The target was a TorD/DmsD family molecular chaperone from Serinicoccus.

Target sequence: MSVLPGPAGAALADALDDVAAAWTVLSTAFGREPEQAFVDALRSPEQLAAWPYEDPATSGGVRLLVRSGRGHDGRPESLEALRQDHRRLFVGPRPLLAAPWESVHRSRGGLVFDVQTLQVRDFYRRFGLQSPLLNKEPDDHVALEASFVATLALRALDALEVGDADGAEELVTGIRSFTDQHLQQWVPDLLERVEEHAETDYHLGLAGLTRGALGQLHHLGVASTLS

Starting nanobody, numbered sequentially along the chain: QVQLVESGGSLVQPGGSLRLSCAASGRSFGLEAMGWFRQAPGKEREFVAAIRLKRGSTNYADSAKGRFTLSRDNTKNTVYLQMNSLKPDDTAVYYCAAAPFGFYRLLRGNPDYWGQGTQVTVSS

Computed backbone of the complex, before any changes:
Amino acid sequence: MSVLPGPAGAALADALDDVAAAWTVLSTAFGREPEQAFVDALRSPEQLAAWPYEDPATSGGVRLLVRSGRGHDGRPESLEALRQDHRRLFVGPRPLLAAPWESVHRSRGGLVFDVQTLQVRDFYRRFGLQSPLLNKEPDDHVALEASFVATLALRALDALEVGDADGAEELVTGIRSFTDQHLQQWVPDLLERVEEHAETDYHLGLAGLTRGALGQLHHLGVASTLS
Amino acid sequence: QVQLVESGGSLVQPGGSLRLSCAASGRSFGLEAMGWFRQAPGKEREFVAAIRLKRGSTNYADSAKGRFTLSRDNTKNTVYLQMNSLKPDDTAVYYCAAAPFGFYRLLRGNPDYWGQGTQVTVSS
């Protein structure tokens, strides 16, 4: 049964487009060393005006990203400064200022590759996904968790396009469950560490975008009954 | 800032063919979709066709199905609209449209970027 182009299906498709787009960008931003073309786009006021979310955390993040690109007194934050901050926060050497693995924030010993890593891998497998990845990255890296959400959103859009309402609902439920059981349980702590330790407006802005995007995942697929 | 430049609009006889192209330039996170709309004199702008750039899937208005084919060349950030079996009712200004986000918003006429348009005239 097709839910497109009915009003409820159109609203869900719009929300899924937003999730796929935002979480793809966030996956790249956390998972890769800053690269000039990506950084230029993420700091562009024109591109950020098209960002799908407008909550207060997102709005604050947008202002910081724009400021990173314009600079105080006209001196933009340099690519090398962004790369140095990225390495300080997420790459090493240890201890990391904002360790990008779920298990570090949730395990008793603060260990990389602990029970949360296996739980996340099991979650990916339920949807027929495997993250062979990204050379030696444990499955619970924030960039991989973000990529999983974006992937499920894209598959939900595919399901809607062929009239597979049950498949789309299963994928939306998967996104919400993964958010509740994993992303929400540690990403706020990760972002707090970024906000505390980042030396660039770029990474402070990234934290704001991520807070907003995370909040929006809780609304995915929920029909409004309050209006 | 993404700029869209259309080309290929021309005068053609009924039953003829035309190929429109639209090149995207400028920086973006990535464009999810590009497409074509058209506006005939005295009428509202209407959807013609759209393509998801990464996945290649297409969507066509009923008036275009079977006659128009949308394709992409991601190495040039360009989409092409091949229009066959043209009818006088196809006479319009054809606008390229693009969306870095919201493929379905593009389908509904709310893209983030528009081109300047290219005139297609099918004379009887």

All structures and binding outcomes here were computed, and none has been checked by experiment.

The first variant put lysine in place of the binder's Arg108, in CDR3, and probably left it binding less tightly. Neither it nor the starting design settled into a reliable pose, so there were no contacts to explain the difference. The starting design remained the current lead.

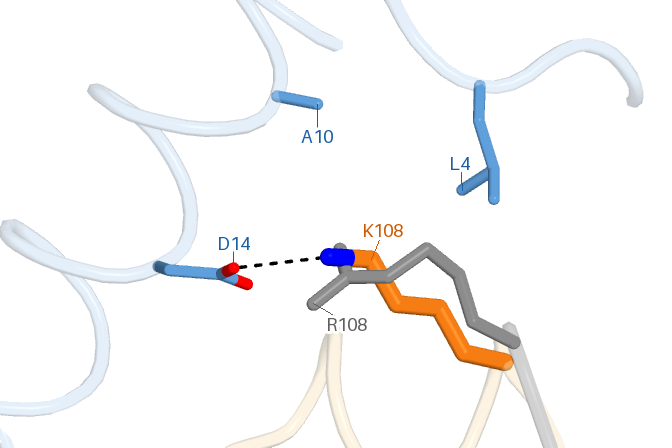
Lysine in place of Arg108 near target Leu4, Ala10 and Asp14, with the old side chain gray, the new one orange and the target blue. Here and below, any dashes link polar atoms that lie close in one sampled model; the text goes by what most predictions agree on, which may be fewer bonds.

With leucines in place of Gly30 in CDR1 and Pro100 in CDR3, the predicted binding outlook improved. A defined complex emerged, with Leu30 against the target's Ala41 and Leu42, and Leu100 against its Gln47 and Ala50. Both offered greasy side chains to largely nonpolar helical surface, though their contributions could not be separated. This became the current lead.

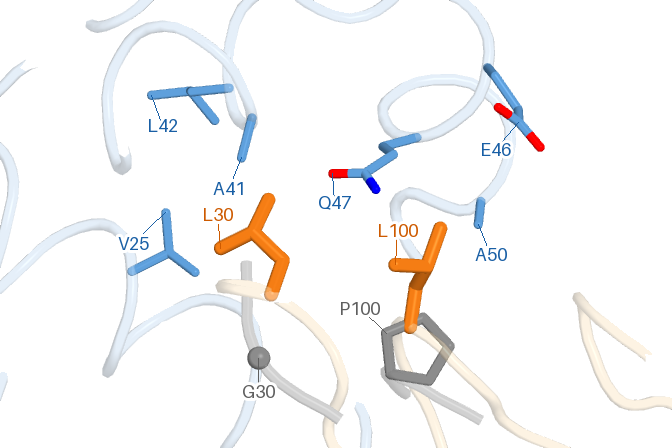
Leucines in place of Gly30 and Pro100, with target Ala41, Leu42, Gln47 and Ala50.

Glycine in place of Asp112, in CDR3, was predicted to reduce affinity. The aspartate had only grazed the target's Ala50, yet without it the pose became uncertain. Glycine may have loosened the loop, and it was not kept.

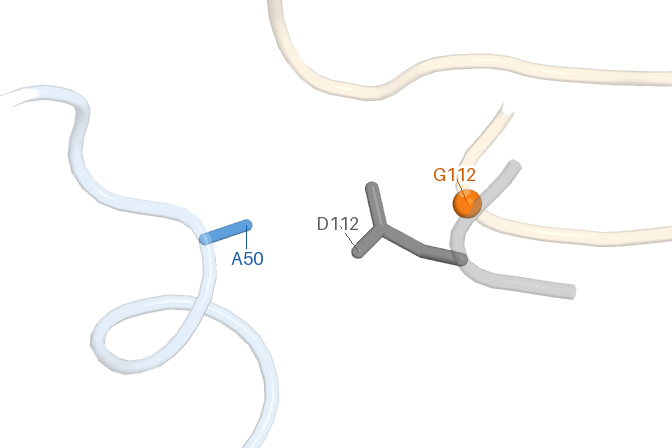
Glycine in place of Asp112, with target Ala50.

Alanine in place of Phe29 in CDR1, together with isoleucine in place of Phe103 in CDR3, raised predicted binding over the current lead. Position 29 traded the target's Phe38 for Ala37, while position 103 kept its backbone hydrogen bond to target Asp17. The binder's Arg27 also gained contact with target Ala41 and Gln47, and its Tyr104 with target Leu4. Shedding aromatic bulk perhaps let the loops sit closer. Both mutations were carried forward.

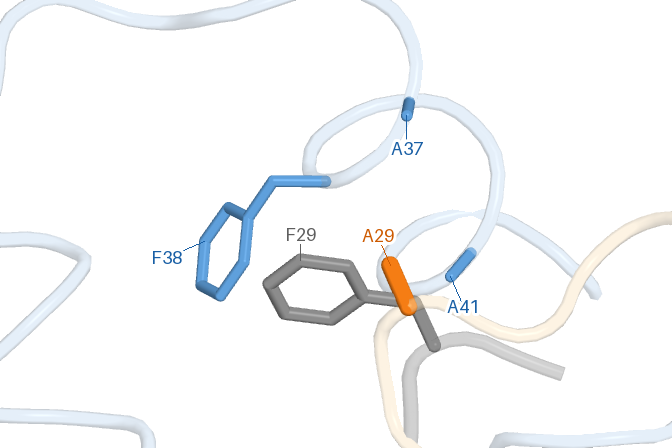
Alanine in place of Phe29, with target Ala37, Phe38 and Ala41.

A variant with alanine in place of Arg27 and methionine in place of Phe101 came out far below the current lead in the predictions. Arg27 had lain along the target's Asp40, Ala41, Ser44 and Gln47, with a backbone hydrogen bond to the last. Phe101 had nestled against target Val25, Ala50, Trp51 and Pro52. No dependable pose survived, and either substitution could have been responsible.

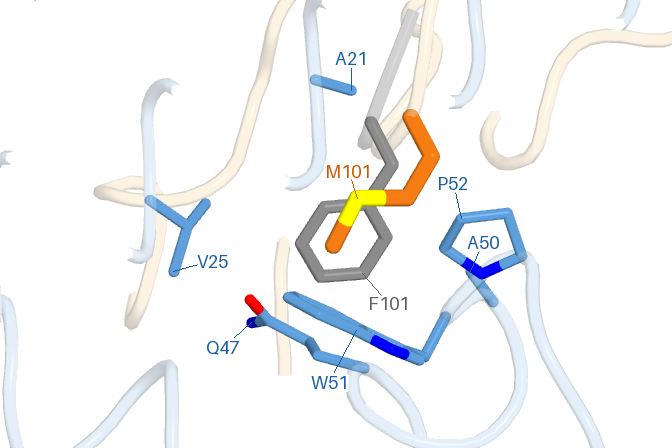
Methionine in place of Phe101, with target Val25, Ala50, Trp51 and Pro52.

Tryptophan in place of Phe101, on its own, probably left the binder holding far less tightly. The pose again dissolved. Aromatic character was apparently not enough, and the larger indole may not have fitted where the phenyl ring met the target's Val25 and Trp51. Phe101 stayed.

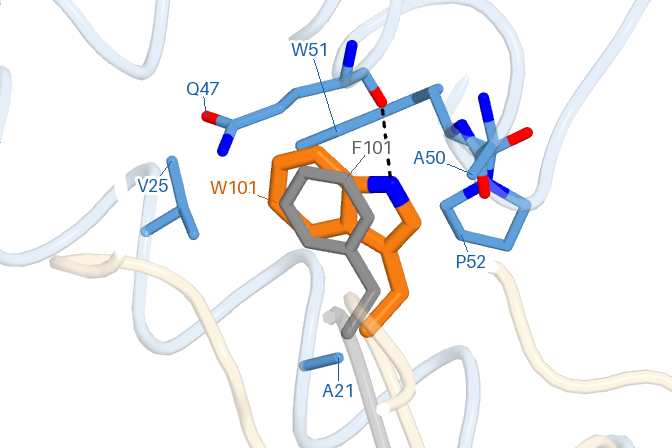
Tryptophan in place of Phe101, with target Val25, Ala50, Trp51 and Pro52.

For arginine in place of Tyr104 with lysine in place of Arg108, both in CDR3, the modelled outlook was favorable. Arg104 gave up the tyrosine's contacts with target Leu4 and Leu157, retained those with Ala13 and Asp17, and added a salt bridge to Asp14. Lys108 bridged to that same aspartate, as Arg108 had. A second positive charge at this acidic helix was a plausible source of the gain, although the mutations came together. The pair became part of the current lead.

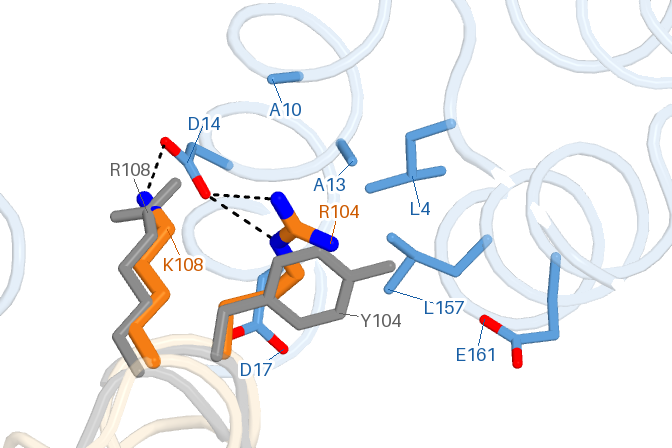
Arginine in place of Tyr104 and lysine in place of Arg108, with target Ala13, Asp14 and Asp17.

Lysine in place of Ala29 with arginine in place of Ile103 was computed to be affinity-reducing. Lys29 reached the target's Phe38 as well as Ala37, and Arg103 kept the backbone bond to target Asp17 while adding a salt bridge to Glu161. The binder's Glu32 and Phe101 also picked up target Ala21. These added contacts did not explain the decline, and both mutations were dropped.

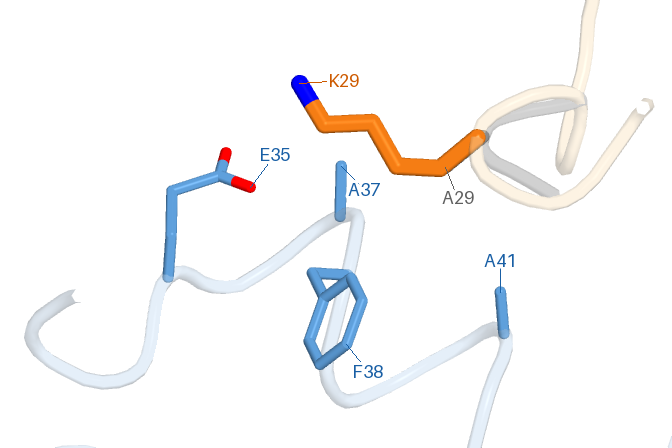
Lysine in place of Ala29, with target Ala37 and Phe38.

Asparagine in place of Arg55 in CDR2, with leucine in place of Phe101, sent predicted binding down. Asn55 lost the arginine's contact with target Leu154. Leu101 touched target Ala21, Ala50 and Trp51 but no longer Val25 or Pro52. Elsewhere, the binder's Ala29 gained target Phe38, while its Arg27 came away from target Ala41, Ser44 and Gln47. The smaller side chains seemed to seat the binder less well, and the current lead stood.

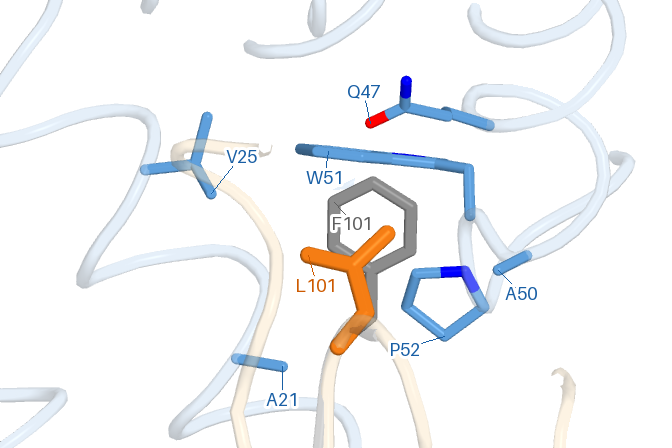
Leucine in place of Phe101, with target Ala21, Val25, Ala50, Trp51 and Pro52.

Valine in place of Leu30 put the binder far beneath the current lead in modelled affinity. Leucine had spanned the target's Phe38, Ala41 and Leu42, whereas valine gave no convincing pose. Shorter and branched nearer the backbone, it presumably could not reach across this hydrophobic patch, so Leu30 was retained.

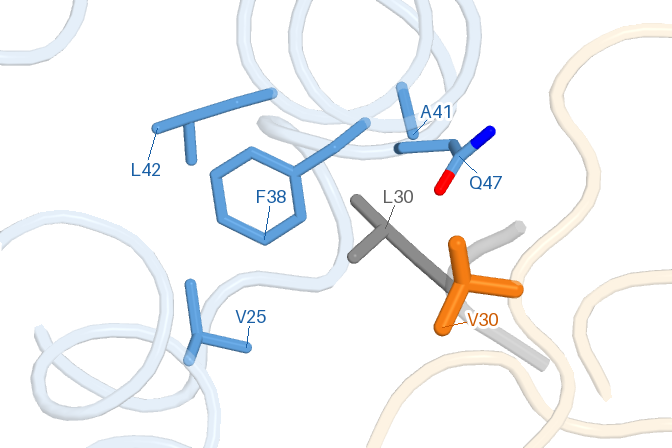
Valine in place of Leu30, with target Phe38, Ala41 and Leu42.

Phenylalanine in place of Arg104 probably weakened binding a great deal. The ring lay against the target's Met1, Ala13, Asp14, Asp17 and Leu157, and the backbone bond to Asp17 persisted, but the salt bridge to Asp14 was gone. Together with the earlier tyrosine, this suggested that charge mattered more here than broad aromatic contact. Arg104 stayed.

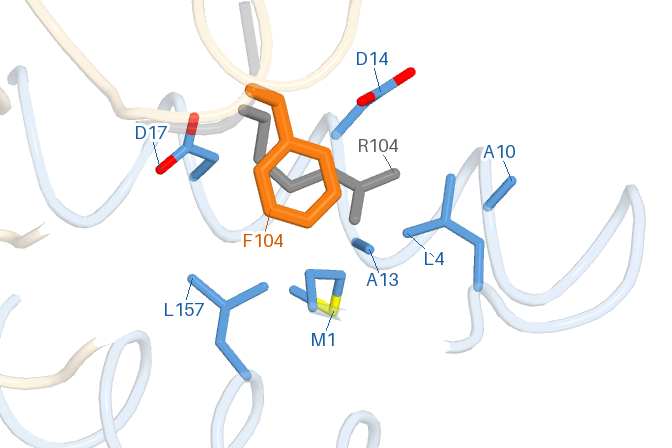
Phenylalanine in place of Arg104, with target Met1, Ala13, Asp14, Asp17 and Leu157.

With valine in place of Arg52 in CDR2 and tyrosine in place of Arg105 in CDR3, the predicted outlook was much poorer. Arg52 had formed a salt bridge with the target's Asp17 and rested on its Leu154, while Arg105 had only brushed target Ala50. The pose was no longer well defined. The missing salt bridge was the likelier cause, though it was not tested alone, and both arginines were kept.

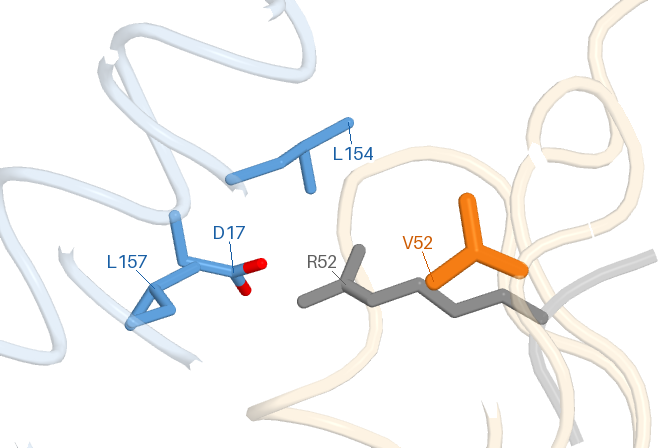
Valine in place of Arg52, with target Asp17 and Leu154.

Glutamine in place of Glu32, in CDR1, was predicted to enhance affinity greatly. The glutamate had made no lasting contact, but glutamine sat against the target's Ala21 and hydrogen-bonded to its backbone. An amide can donate a hydrogen bond where a carboxylate cannot, and losing a negative charge probably also helped near an acidic surface. The binder's Leu30 gained target Val25, while its Leu100 let go of target Ala50. This became the current lead.

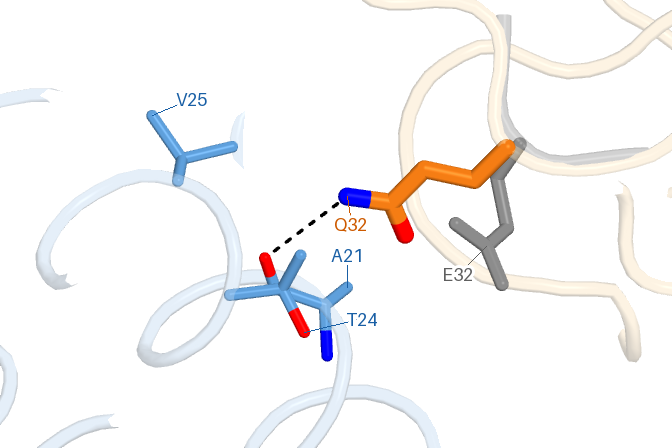
Glutamine in place of Glu32, with target Ala21, Thr24 and Val25.

Alanine in place of Leu100 with phenylalanine in place of Gly102 brought computed binding sharply down. Leu100 had leaned on the target's Gln47, and Gly102 had just skimmed its Asp17 and Ala21. The variant had no trustworthy pose and was discarded. A ring may have crowded the space beside the target helix, or trimming the leucine may have removed needed support.

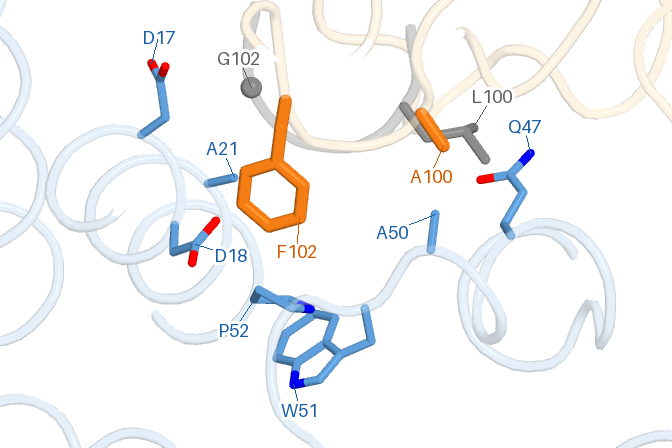
Alanine in place of Leu100 and phenylalanine in place of Gly102, with target Asp17, Ala21 and Gln47.

Lysine in place of Arg55, with histidine in place of Leu107 in CDR3, fell below the current lead in predicted binding. By now Arg55 both rested on the target's Leu154 and formed a salt bridge with its Asp158, and lysine preserved only the bridge. His107 lost the leucine's faint touch on target Met1. Charge alone may not have sufficed at position 55, but the paired mutation left that open. Neither was kept.

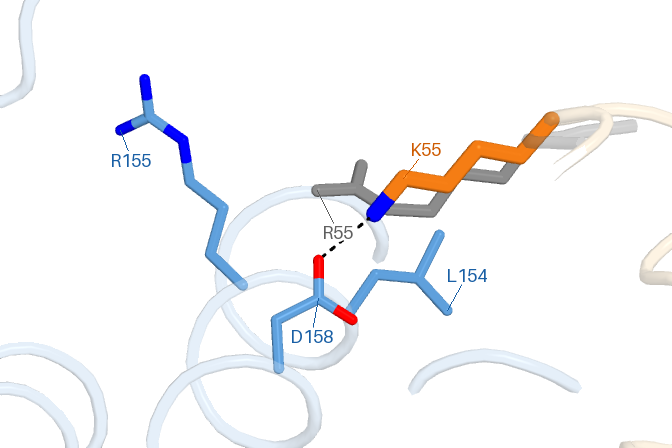
Lysine in place of Arg55, with target Leu154 and Asp158.

Isoleucine in place of Ala29 with histidine in place of Tyr113, in CDR3, probably left the binder much weaker. Ile29 added the target's Phe38 to Ala37, but the shorter His113 lost the tyrosine's hydrogen bond to target Gln47, and the binder's Leu30 slipped off target Val25. Either the lost bond or crowding in CDR1 could have been the cause, and the current lead was unchanged.

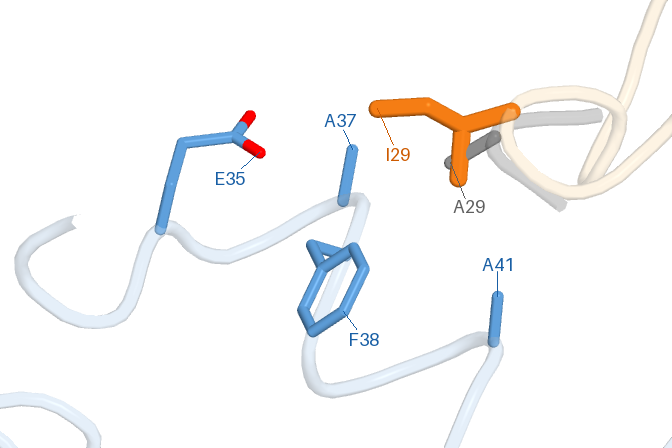
Isoleucine in place of Ala29, with target Ala37 and Phe38.

The best design overall was the variant that introduced Gln32, which also carried Ala29, Leu30, Leu100, Ile103, Arg104 and Lys108. It had a well-defined modelled interface and was predicted to bind far better than the starting nanobody.

Final sequence: QVQLVESGGSLVQPGGSLRLSCAASGRSALLQAMGWFRQAPGKEREFVAAIRLKRGSTNYADSAKGRFTLSRDNTKNTVYLQMNSLKPDDTAVYYCAAALFGIRRLLKGNPDYWGQGTQVTVSS

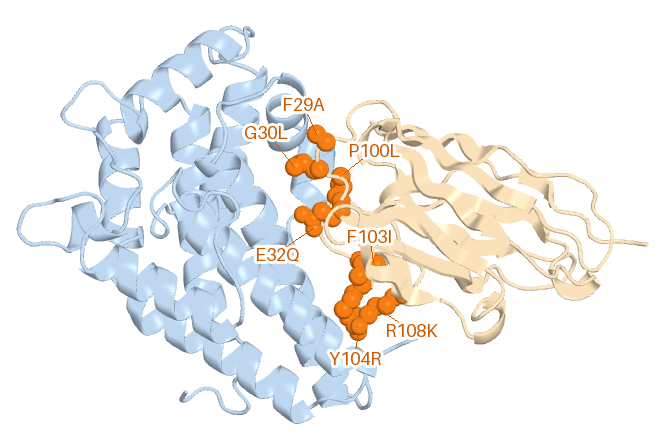
The whole final complex, with the target pale blue, the binder pale orange and the side chains that differ from the start as orange spheres.

Taken together, the predictions favored closely fitted hydrophobic side chains on one part of this target and positive charge on another. Leucine at binder position 30 covered target Val25, Phe38, Ala41 and Leu42, and phenylalanine at 101 met target Val25, Ala50, Trp51 and Pro52. On the acidic side, the binder's Arg104 and Lys108 paired with target Asp14, its Arg52 with Asp17, and its Arg55 with Asp158. A neutral amide at binder position 32 suited the backbone of target Ala21. The binder's Arg27, Leu100 and Tyr113 gathered around target Gln47, and its Asn59 hydrogen-bonded to target Glu161.

The clearest things to avoid, by these predictions, were valine at binder position 30, tryptophan at 101, phenylalanine at 104 and glutamate at 32. Small residues also seemed preferable at 29 and 102, though that evidence came only from paired mutations. Extra contacts did not in themselves improve predicted binding, and shape and charge appeared to count for more.